Designing a minibinder for a bacterial DUF4440 domain-containing protein

Target sequence: MSESFADEAAVLDLWRQLHDAWGRGDADGYAALFTEDADYVVFDGSRLKGRAEIAENHRPLFERFMKGSRLESEPASVRLLAPGVALVHGKGAILMAGQKRPSRGRLSVQTLVAVNREGRWRFTAFQNTRYRPFAQTLLGRVLMLLAPKGPVSVTSSALPARAGDSVSPSR

Starting binder: MSLVEKYRLSFAYILDFLPFDDEGRELKKKFLSKKEDRRLFREYLKENRGRYSEEQLAEIESIFDELDRE

Co-folded model of the target and the binder:
């Protein structure tokens, strides 16, 4: 197995371990996948600084308020930027206990940086952003209803959310 | 740190990841079933309401009103 393939596989395994730790409700195990000095930017823009803050801020989620939740993600993309440095892009959702599929419009996208230190891959940066494509926003829906469609006027919100119908919010 | 600060991320996740449909409302009711958790969530909202739409806030207040009557 080439060194590049082995590194990509190791980083994908790190991503899987992140999902498994969330699914187990293991705050310390979740945080251990990050470096001591990692930056973790939550979907609301606030930043958790370091492994200890990552663990303590996720513990109440795992043990109480989101107990039994799990992460469901599309396959991540991994790109090696340099020896021992990888860029990861993810897209997925949190499913609460009892949910069978992600809530509509509640997807998030993630950018992460993983580093290899002394033979061990860990995440050192995490950024989460809500996936809110323009066509799904209130403004976007209004503008799509108003978009020209030839000689006929738009009479309903059944505008196909696709005045440029080829525009897809996924990918 | 205070309990509200300790639970901040939890409260933010619940508001962001639960939908405005009947299933989401029932999950939020389960989250808020304990009176003490409702009190803490109200404290959270006092400092964070600007992050949420009026529709989100109205739904939560409706849930509070329902549960407080039980």
């Amino acid at each position: 197995m080439s060194e590049s393939f082995a590194d990509e596989a190791a980083v994908l395994d790190l991503w899987r371990q992140l999902h498994d730790a969330w699914g187990r409700g293991d705050a310390d195990g979740y945080a251990a996948l990050f470096t001591e000095d990692a930056d973790y930017v939550v979907f609301d823009g606030s930043r958790l600084k370091g492994r200890a803050e990552i663990a303590e801020n996720h513990r109440p989620l795992f043990e109480r308020f989101m107990k039994g939740s799990r992460l469901e993600s599309e396959p991540a993309s991994v790109r090696l930027l340099a020896p021992g440095v990888a860029l990861v892009h993810g897209k997925g959702a949190i499913l609460m206990a009892g949910q069978k599929r992600p809530s509509r419009g509640r997807l998030s996208v993630q950018t992460l940086v993983a580093v290899n230190r002394e033979g061990r891959w860990r995440f050192t940066a995490f950024q989460n952003t809500r996936y809110r494509p323009f066509a799904q926003t209130l403004l976007g829906r209004v503008l799509m209803l108003l978009a020209p469609k030839g000689p006929v006027s738009v009479t309903s919100s059944a505008l196909p959310a696709r005045a440029g119908d080829s525009v897809s919010p996924s990918r | 740190m205070s309990l509200v600060e300790k639970y901040r991320l939890s409260f933010a996740y619940i508001l962001d990841f639960l939908p405005f449909d009947d299933e989401g409302r029932e999950l939020k009711k389960k989250f808020l079933s304990k009176k003490e958790d409702r009190r803490l969530f109200r404290e959270y909202l006092k400092e964070n309401r600007g992050r949420y739409s009026e529709e989100q806030l109205a739904e939560i207040e409706s849930i509070f009103d329902e549960l407080d009557r039980e």

Nothing here is measured: every structure and every effect on binding is a computed prediction.

1. Can you tell me if S10Y+Y13F compromises binding? Yes, predicted binding is weaker, and the starting design stays. Binder position 10 lies against the target's Phe65 as either serine or tyrosine. Without its hydroxyl, binder residue 13 still meets the target's Phe43, Met66 and Ile94 but loses Leu61. The binder's Tyr7 also loses its hydrogen bond to the target's Arg64. Either mutation could be responsible.

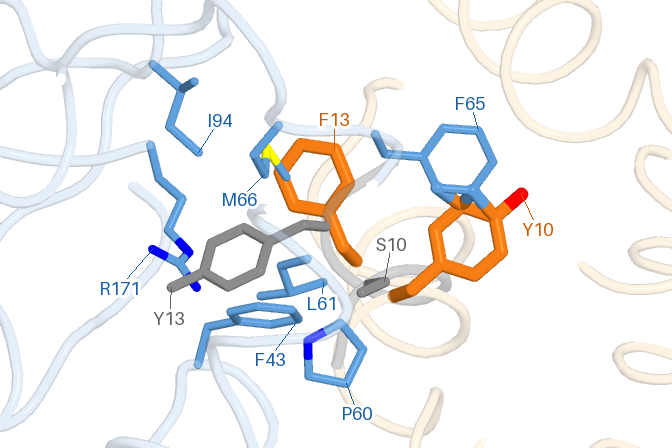
Y13F and S10Y near the target's Phe43, Leu61, Phe65 and Met66, with old side chains gray, new ones orange and target residues blue. In every panel, a dashed line is a polar contact in that particular model; the text counts only contacts that most of the models share.

2. Is F20L+F31L bad news for binding? No, good news: predicted binding rises, and this becomes the best design so far. The binder's loop residue Phe20 only grazes the target's Arg106, and leucine there has no lasting contact. In the binder's second helix, Leu31 preserves Phe31's hydrophobic contact with the target's Phe65. These contacts do not explain the gain.

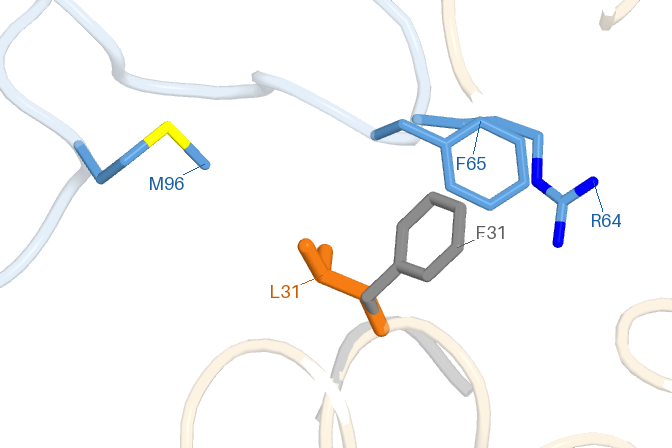
F31L beside the target's Arg64, Phe65 and Met96.

3. What's the binding verdict on L9Q+F11Y+Y13A+K34R? Very unfavorable: predicted binding is far weaker, and the mutations are dropped. The variant cannot be placed reliably on the target. Beforehand, the binder's Leu9 sits against the target's Val42, Asn57 and Leu61, and Tyr13 covers the hydrophobic patch around Phe43. A polar glutamine and a tiny alanine plausibly suit these surfaces poorly, though the changes beside the target's Phe65 (F11Y) and Arg64 (K34R) may contribute.

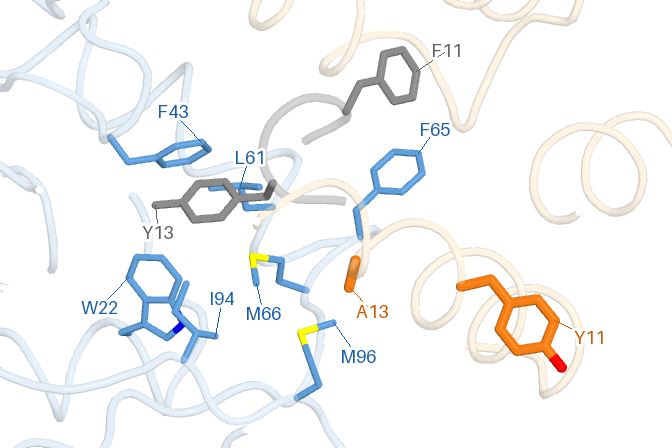
Y13A and F11Y, with the variant laid onto the earlier design's pose, near the target's Phe43, Leu61, Phe65 and Met66.

4. Does K6S+A12S+D16Y+L27K show enhanced affinity over the best design so far? Yes, predicted affinity is enhanced, and all four mutations are kept. Binder residue 16 gives up a salt bridge to the target's Arg130 and backbone hydrogen bonds to Arg106 and Arg130, and as tyrosine lies against Phe43 and Asp44. Binder residue 6 shifts from the target's Pro60 to Glu56, residue 12 from Phe43 to Asp44, and residue 27 from Gln99 to Met96, with its new positive charge close to Arg106. The binder's first helix also gains backbone hydrogen bonds from Glu5 and Arg8 to the target's Asn57. It may be better seated, but no single mutation can take the credit.

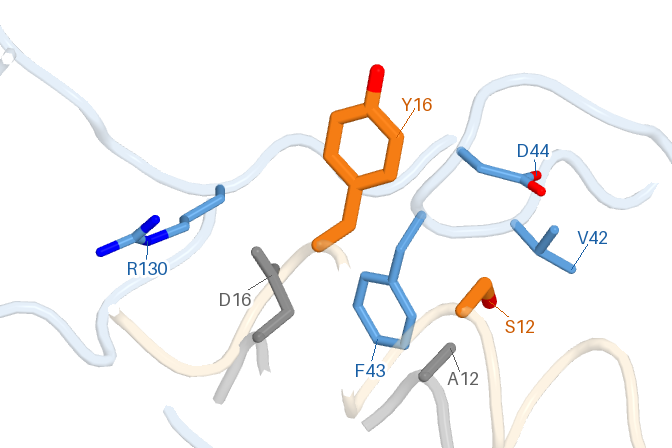
D16Y and A12S near the target's Phe43, Asp44 and Arg130.

5. Could you tell me if L18M+Q56R compromises binding? No, predicted binding is about the same, and the round 4 design stays. The binder's Leu18 only brushes the target's Arg106, and Met18 has no persistent contact. In the binder's fourth helix, residue 56 goes from no regular contact to skimming the target's Ser170. Both positions are peripheral, which fits the lack of effect.

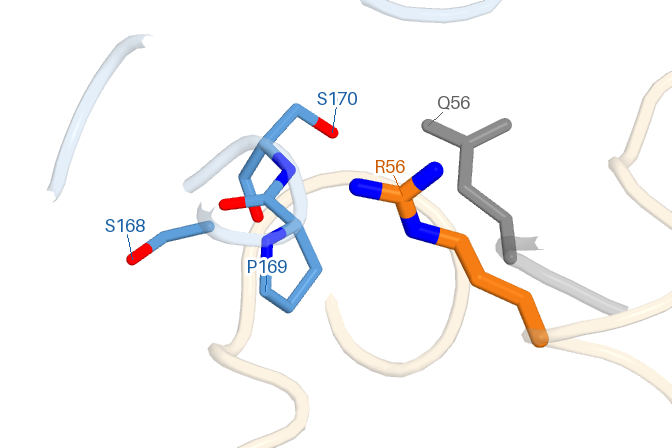
Q56R near the target's Ser168, Pro169 and Ser170.

6. Honestly, is S6Y+Y13S bad news for binding? Yes, predicted binding suffers, so neither mutation is kept. The binder's Ser13 still touches the target's Phe43 but no longer reaches Met66, while Tyr6 meets Pro60 instead of Glu56. The binder's Arg8 picks up a salt bridge to the target's Asp44, but the backbone bonds from Glu5 and Arg8 to Asn57 disappear. Lost hydrophobic coverage and a shifted helix are both plausible causes.

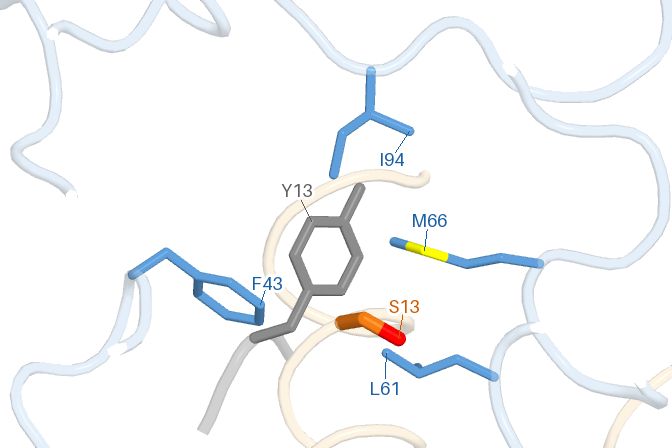
Y13S near the target's Phe43, Leu61, Met66 and Ile94.

7. What's the verdict on binding for E5S+S6I? Unfavorable: predicted binding is weaker, and the pair is discarded. The binder's Ser5 keeps the backbone hydrogen bond to the target's Asn57, and Ile6 touches Glu56 as serine does. The losses lie farther off, where the binder's Phe17, Asp37 and Tyr52 stop resting against the target's Ser108, Phe65 and Asp44, respectively. The local contacts leave the decline unexplained.

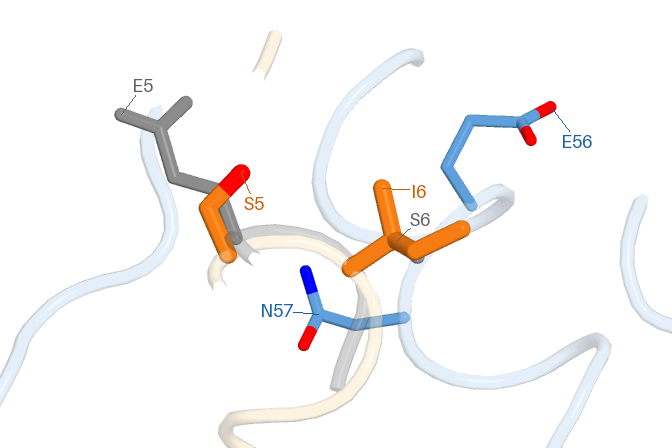
S6I and E5S beside the target's Glu56 and Asn57.

8. Does S6L+Y16E improve affinity over the best design so far? No, predicted affinity is diminished, and the variant is set aside. The binder's Glu16 restores the salt bridge to the target's Arg130 and the backbone bonds to Arg106 and Arg130, but leaves Asp44. The binder's Leu6 adds the target's Pro60 to its Glu56 contact, while Glu5 and Arg8 lose their bonds to Asn57. The salt bridge apparently cannot make up for the other changes.

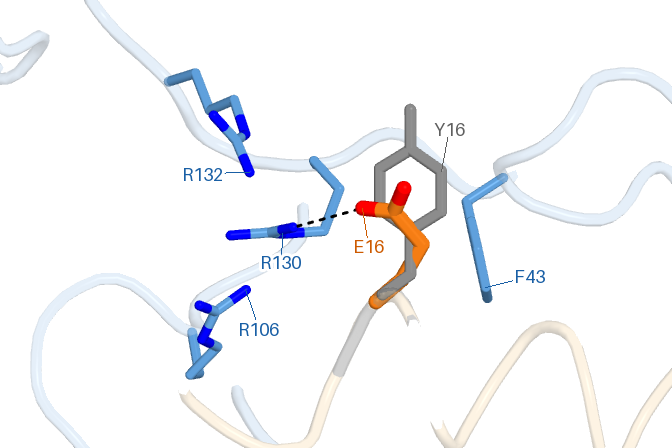
Y16E, with the old binder laid onto the new pose, near the target's Phe43, Arg106 and Arg130.

9. Can you say whether R8V+D37L compromises binding? Yes, severely: predicted binding is far weaker, and both mutations are rejected. No dependable bound structure emerges. Before the change, the binder's Arg8 bonds through its backbone to the target's Asn57, and Asp37, in the third helix, forms a salt bridge with Arg64 and touches Phe65. Leucine cannot supply that charge, and valine is a poor helix former, so either could hurt.

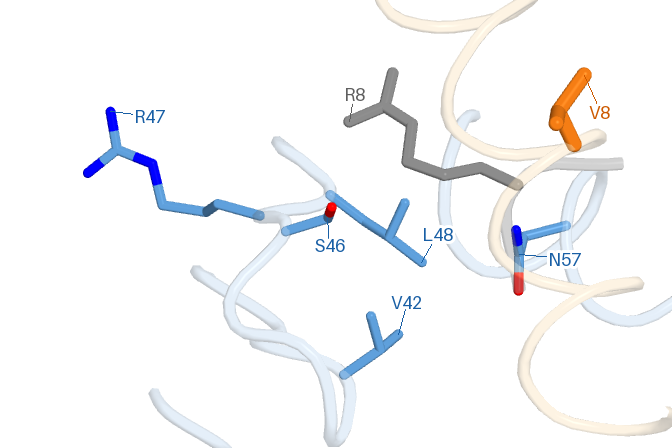
R8V near the target's Val42, Ser46 and Asn57.

10. Does Y7F+K34E spell bad news for binding? Yes, predicted binding falls, and the pair is not kept. The binder's Phe7 stays against the target's Pro60 and Phe65 but, lacking a hydroxyl, loses tyrosine's hydrogen bond and contact with Arg64. K34E removes a positive charge from beside that arginine, which sounds helpful, yet the glutamate hardly reaches it. The missing hydrogen bond is a plausible cause, though it is not tested alone.

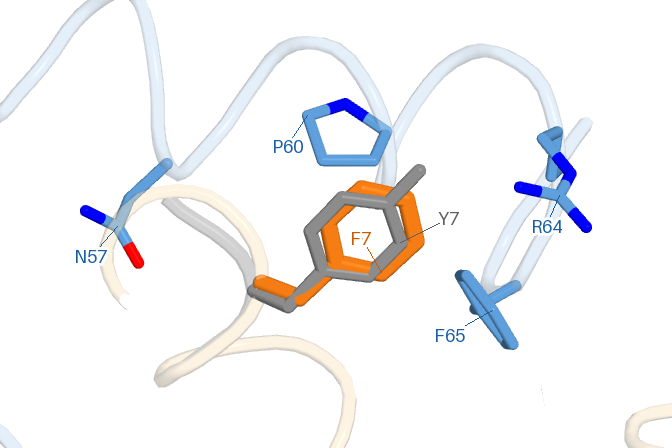
Y7F, with the old binder laid onto the new pose, near the target's Pro60, Arg64 and Phe65.

11. What's the binding verdict on L9F+S10G? Strongly unfavorable: predicted binding drops a long way, and the round 4 design stays. The binder's Leu9 nestles among the target's Val42, Phe43, Asn57, His58 and Leu61. Phenylalanine keeps most of these neighbors but loses Asn57, as do the binder's Glu5 and Arg8. Gly10 only skims the target's Phe65, which serine touches properly. The ring may be too bulky, and glycine may loosen the helix.

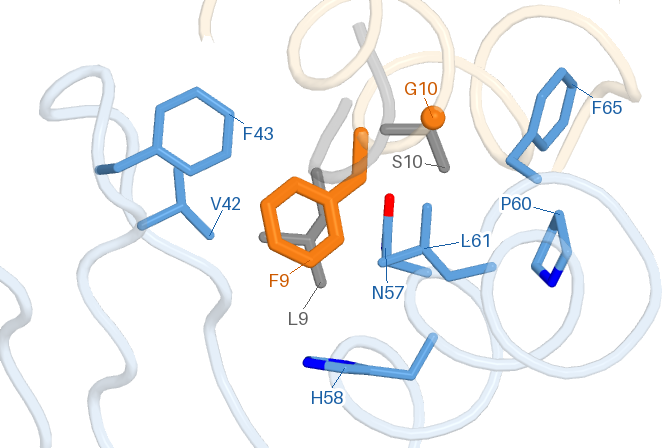
L9F and S10G near the target's Val42, Asn57, His58, Leu61 and Phe65.

12. Does Y7W+R51A bind more tightly than the best design so far? No, it is predicted to bind less well and is dropped. The binder's Trp7 covers the target's Pro60, Arg64 and Phe65 as tyrosine does, but makes no hydrogen bond to Arg64. Binder residue 51 only grazes the target's Asp44 before and after. Together with round 10, this suggests that tyrosine's hydroxyl matters alongside its ring.

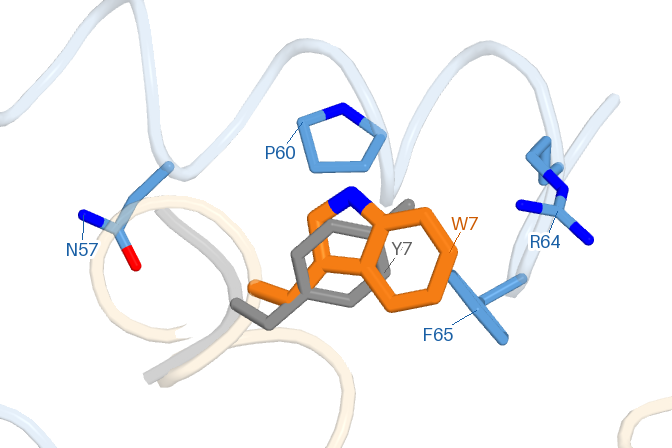
Y7W near the target's Pro60, Arg64 and Phe65.

13. Can you tell me if F11D+Y13I compromises binding? Yes, predicted binding is much weaker, and neither mutation goes forward. The variant's position on the target is uncertain. In the unchanged binder, Phe11 brushes the target's Phe65, and Tyr13 rests on Phe43 and Met66. Aspartate brings charge toward a hydrophobic surface, and isoleucine lacks tyrosine's reach and hydroxyl, so both are suspects.

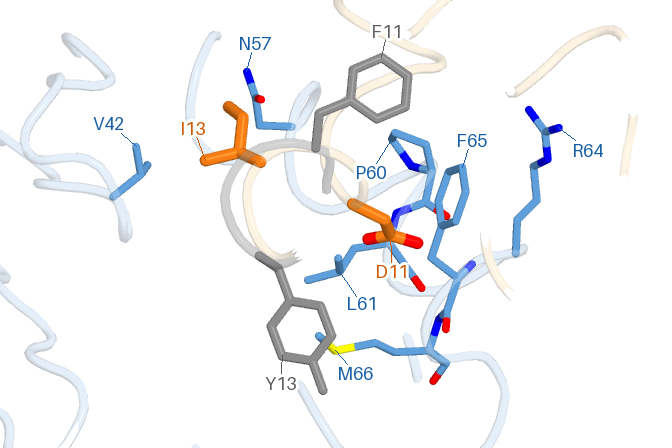
Y13I and F11D, with the variant laid onto the earlier design's pose, near the target's Leu61, Phe65 and Met66.

14. Frankly, is F17A+L18M bad news for binding? No, good news: predicted binding rises, making this the best design so far. The binder's Phe17 touches the target's Phe43, Arg106, Ser108 and Arg130, whereas alanine keeps just Phe43 and the backbone hydrogen bond to Arg130. Binder residue 18 skims the target's Arg106 either way. Since L18M is part of the neutral pair in round 5, F17A is the likelier cause. Perhaps alanine relieves crowding or steadies the helix, but the contacts alone do not explain it.

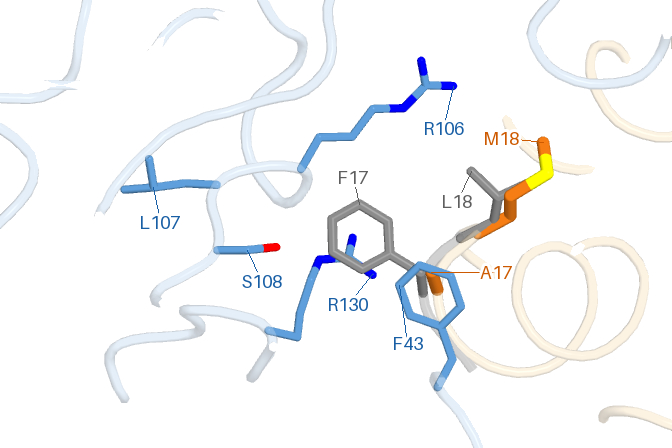
F17A and L18M near the target's Phe43, Arg106, Ser108 and Arg130.

15. What's the verdict on D37M+Y52E? Very unfavorable: far weaker predicted binding, so the round 14 design stays. The variant has no trustworthy placement on the target. Methionine cannot form the salt bridge that the binder's Asp37 makes with the target's Arg64. The binder's Tyr52 touches and hydrogen-bonds to the target's Asp44, which a glutamate would tend to repel. Either lost pairing could account for the result.

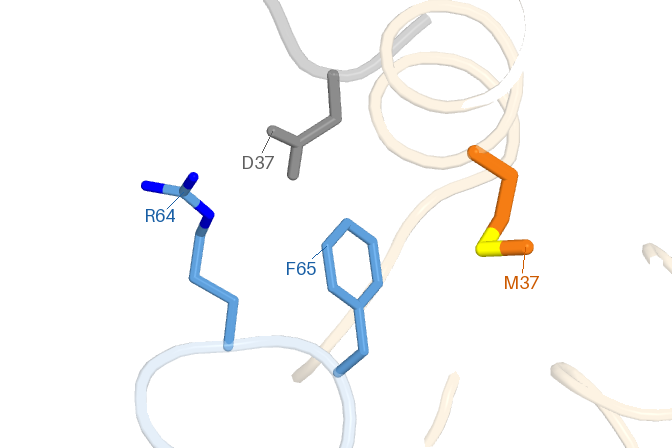
D37M, with the variant laid onto the earlier design's pose, beside the target's Arg64 and Phe65.

16. Does R8K+R51K show enhanced affinity over the best design so far? No, predicted affinity is lower, and both arginines stay. The binder's Lys51 gains a salt bridge to the target's Asp44, which Arg51 hardly touches. However, binder residue 8 loses its backbone hydrogen bond to the target's Asn57, and Ala17 comes away from Phe43. Keeping the charges is not enough, perhaps because the first helix sits differently.

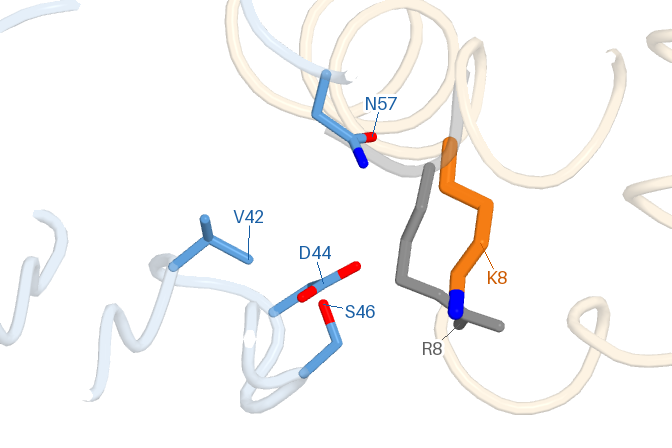
R8K near the target's Asp44, Ser46 and Asn57.

17. Could you tell me if L9Y+Y16F+M18F+L32V compromises binding? Yes, heavily: predicted binding is far weaker, and the mutations are discarded. The binder's Tyr9 keeps all of leucine's partners. Its Phe16 stays on the target's Phe43 and Asp44 and adds a backbone bond to Arg130, Phe18 settles against Arg106, and Val32 loses a faint touch on Phe65. These contacts do not explain so large a drop, although a poorly fitting ring at position 9 would agree with round 11.

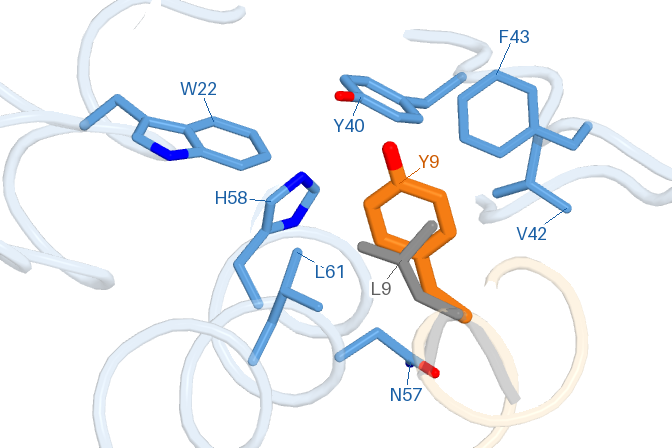
L9Y among the target's Val42, Phe43, Asn57, His58 and Leu61.

The best design overall comes from round 14 and carries K6S+A12S+D16Y+F17A+L18M+F20L+L27K+F31L. It is predicted to bind far better than the start, with a confidently modelled interface.

Final binder: MSLVESYRLSFSYILYAMPLDDEGREKKKKLLSKKEDRRLFREYLKENRGRYSEEQLAEIESIFDELDRE

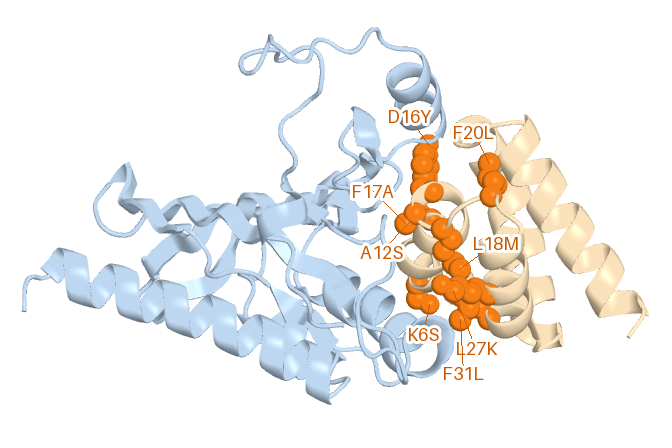
The whole final complex, with the target pale blue, the binder pale orange and side chains that differ from the start as orange spheres.

What does this target want from a binder? The predictions favor a first helix lying along the target's Phe43, Asn57, Leu61 and Phe65, though mutations always come in groups, so single-position preferences are inferences. That helix does best with leucine at 9 in the largely hydrophobic pocket, tyrosine at 13 over Phe43 and Met66, and tyrosine at 7 hydrogen-bonding to Arg64. Small residues suit binder positions 6, 12 and 17, tyrosine suits 16, and arginine suits 8, with backbone bonds from 5, 8 and 9 to the target's Asn57. Beyond that helix, the binder's Asp37 pairs with the target's Arg64, Tyr52 with Asp44, and Leu31 with Phe65.

The predictions argue against polar or aromatic residues at binder position 9, replacing Tyr7 or Tyr13, enlarging Ser6, and exchanging Asp37 for a hydrophobic residue. Nor do they reward salt bridges for their own sake: several variants gain one while losing backbone bonds to the target's Asn57, and are predicted to bind more weakly.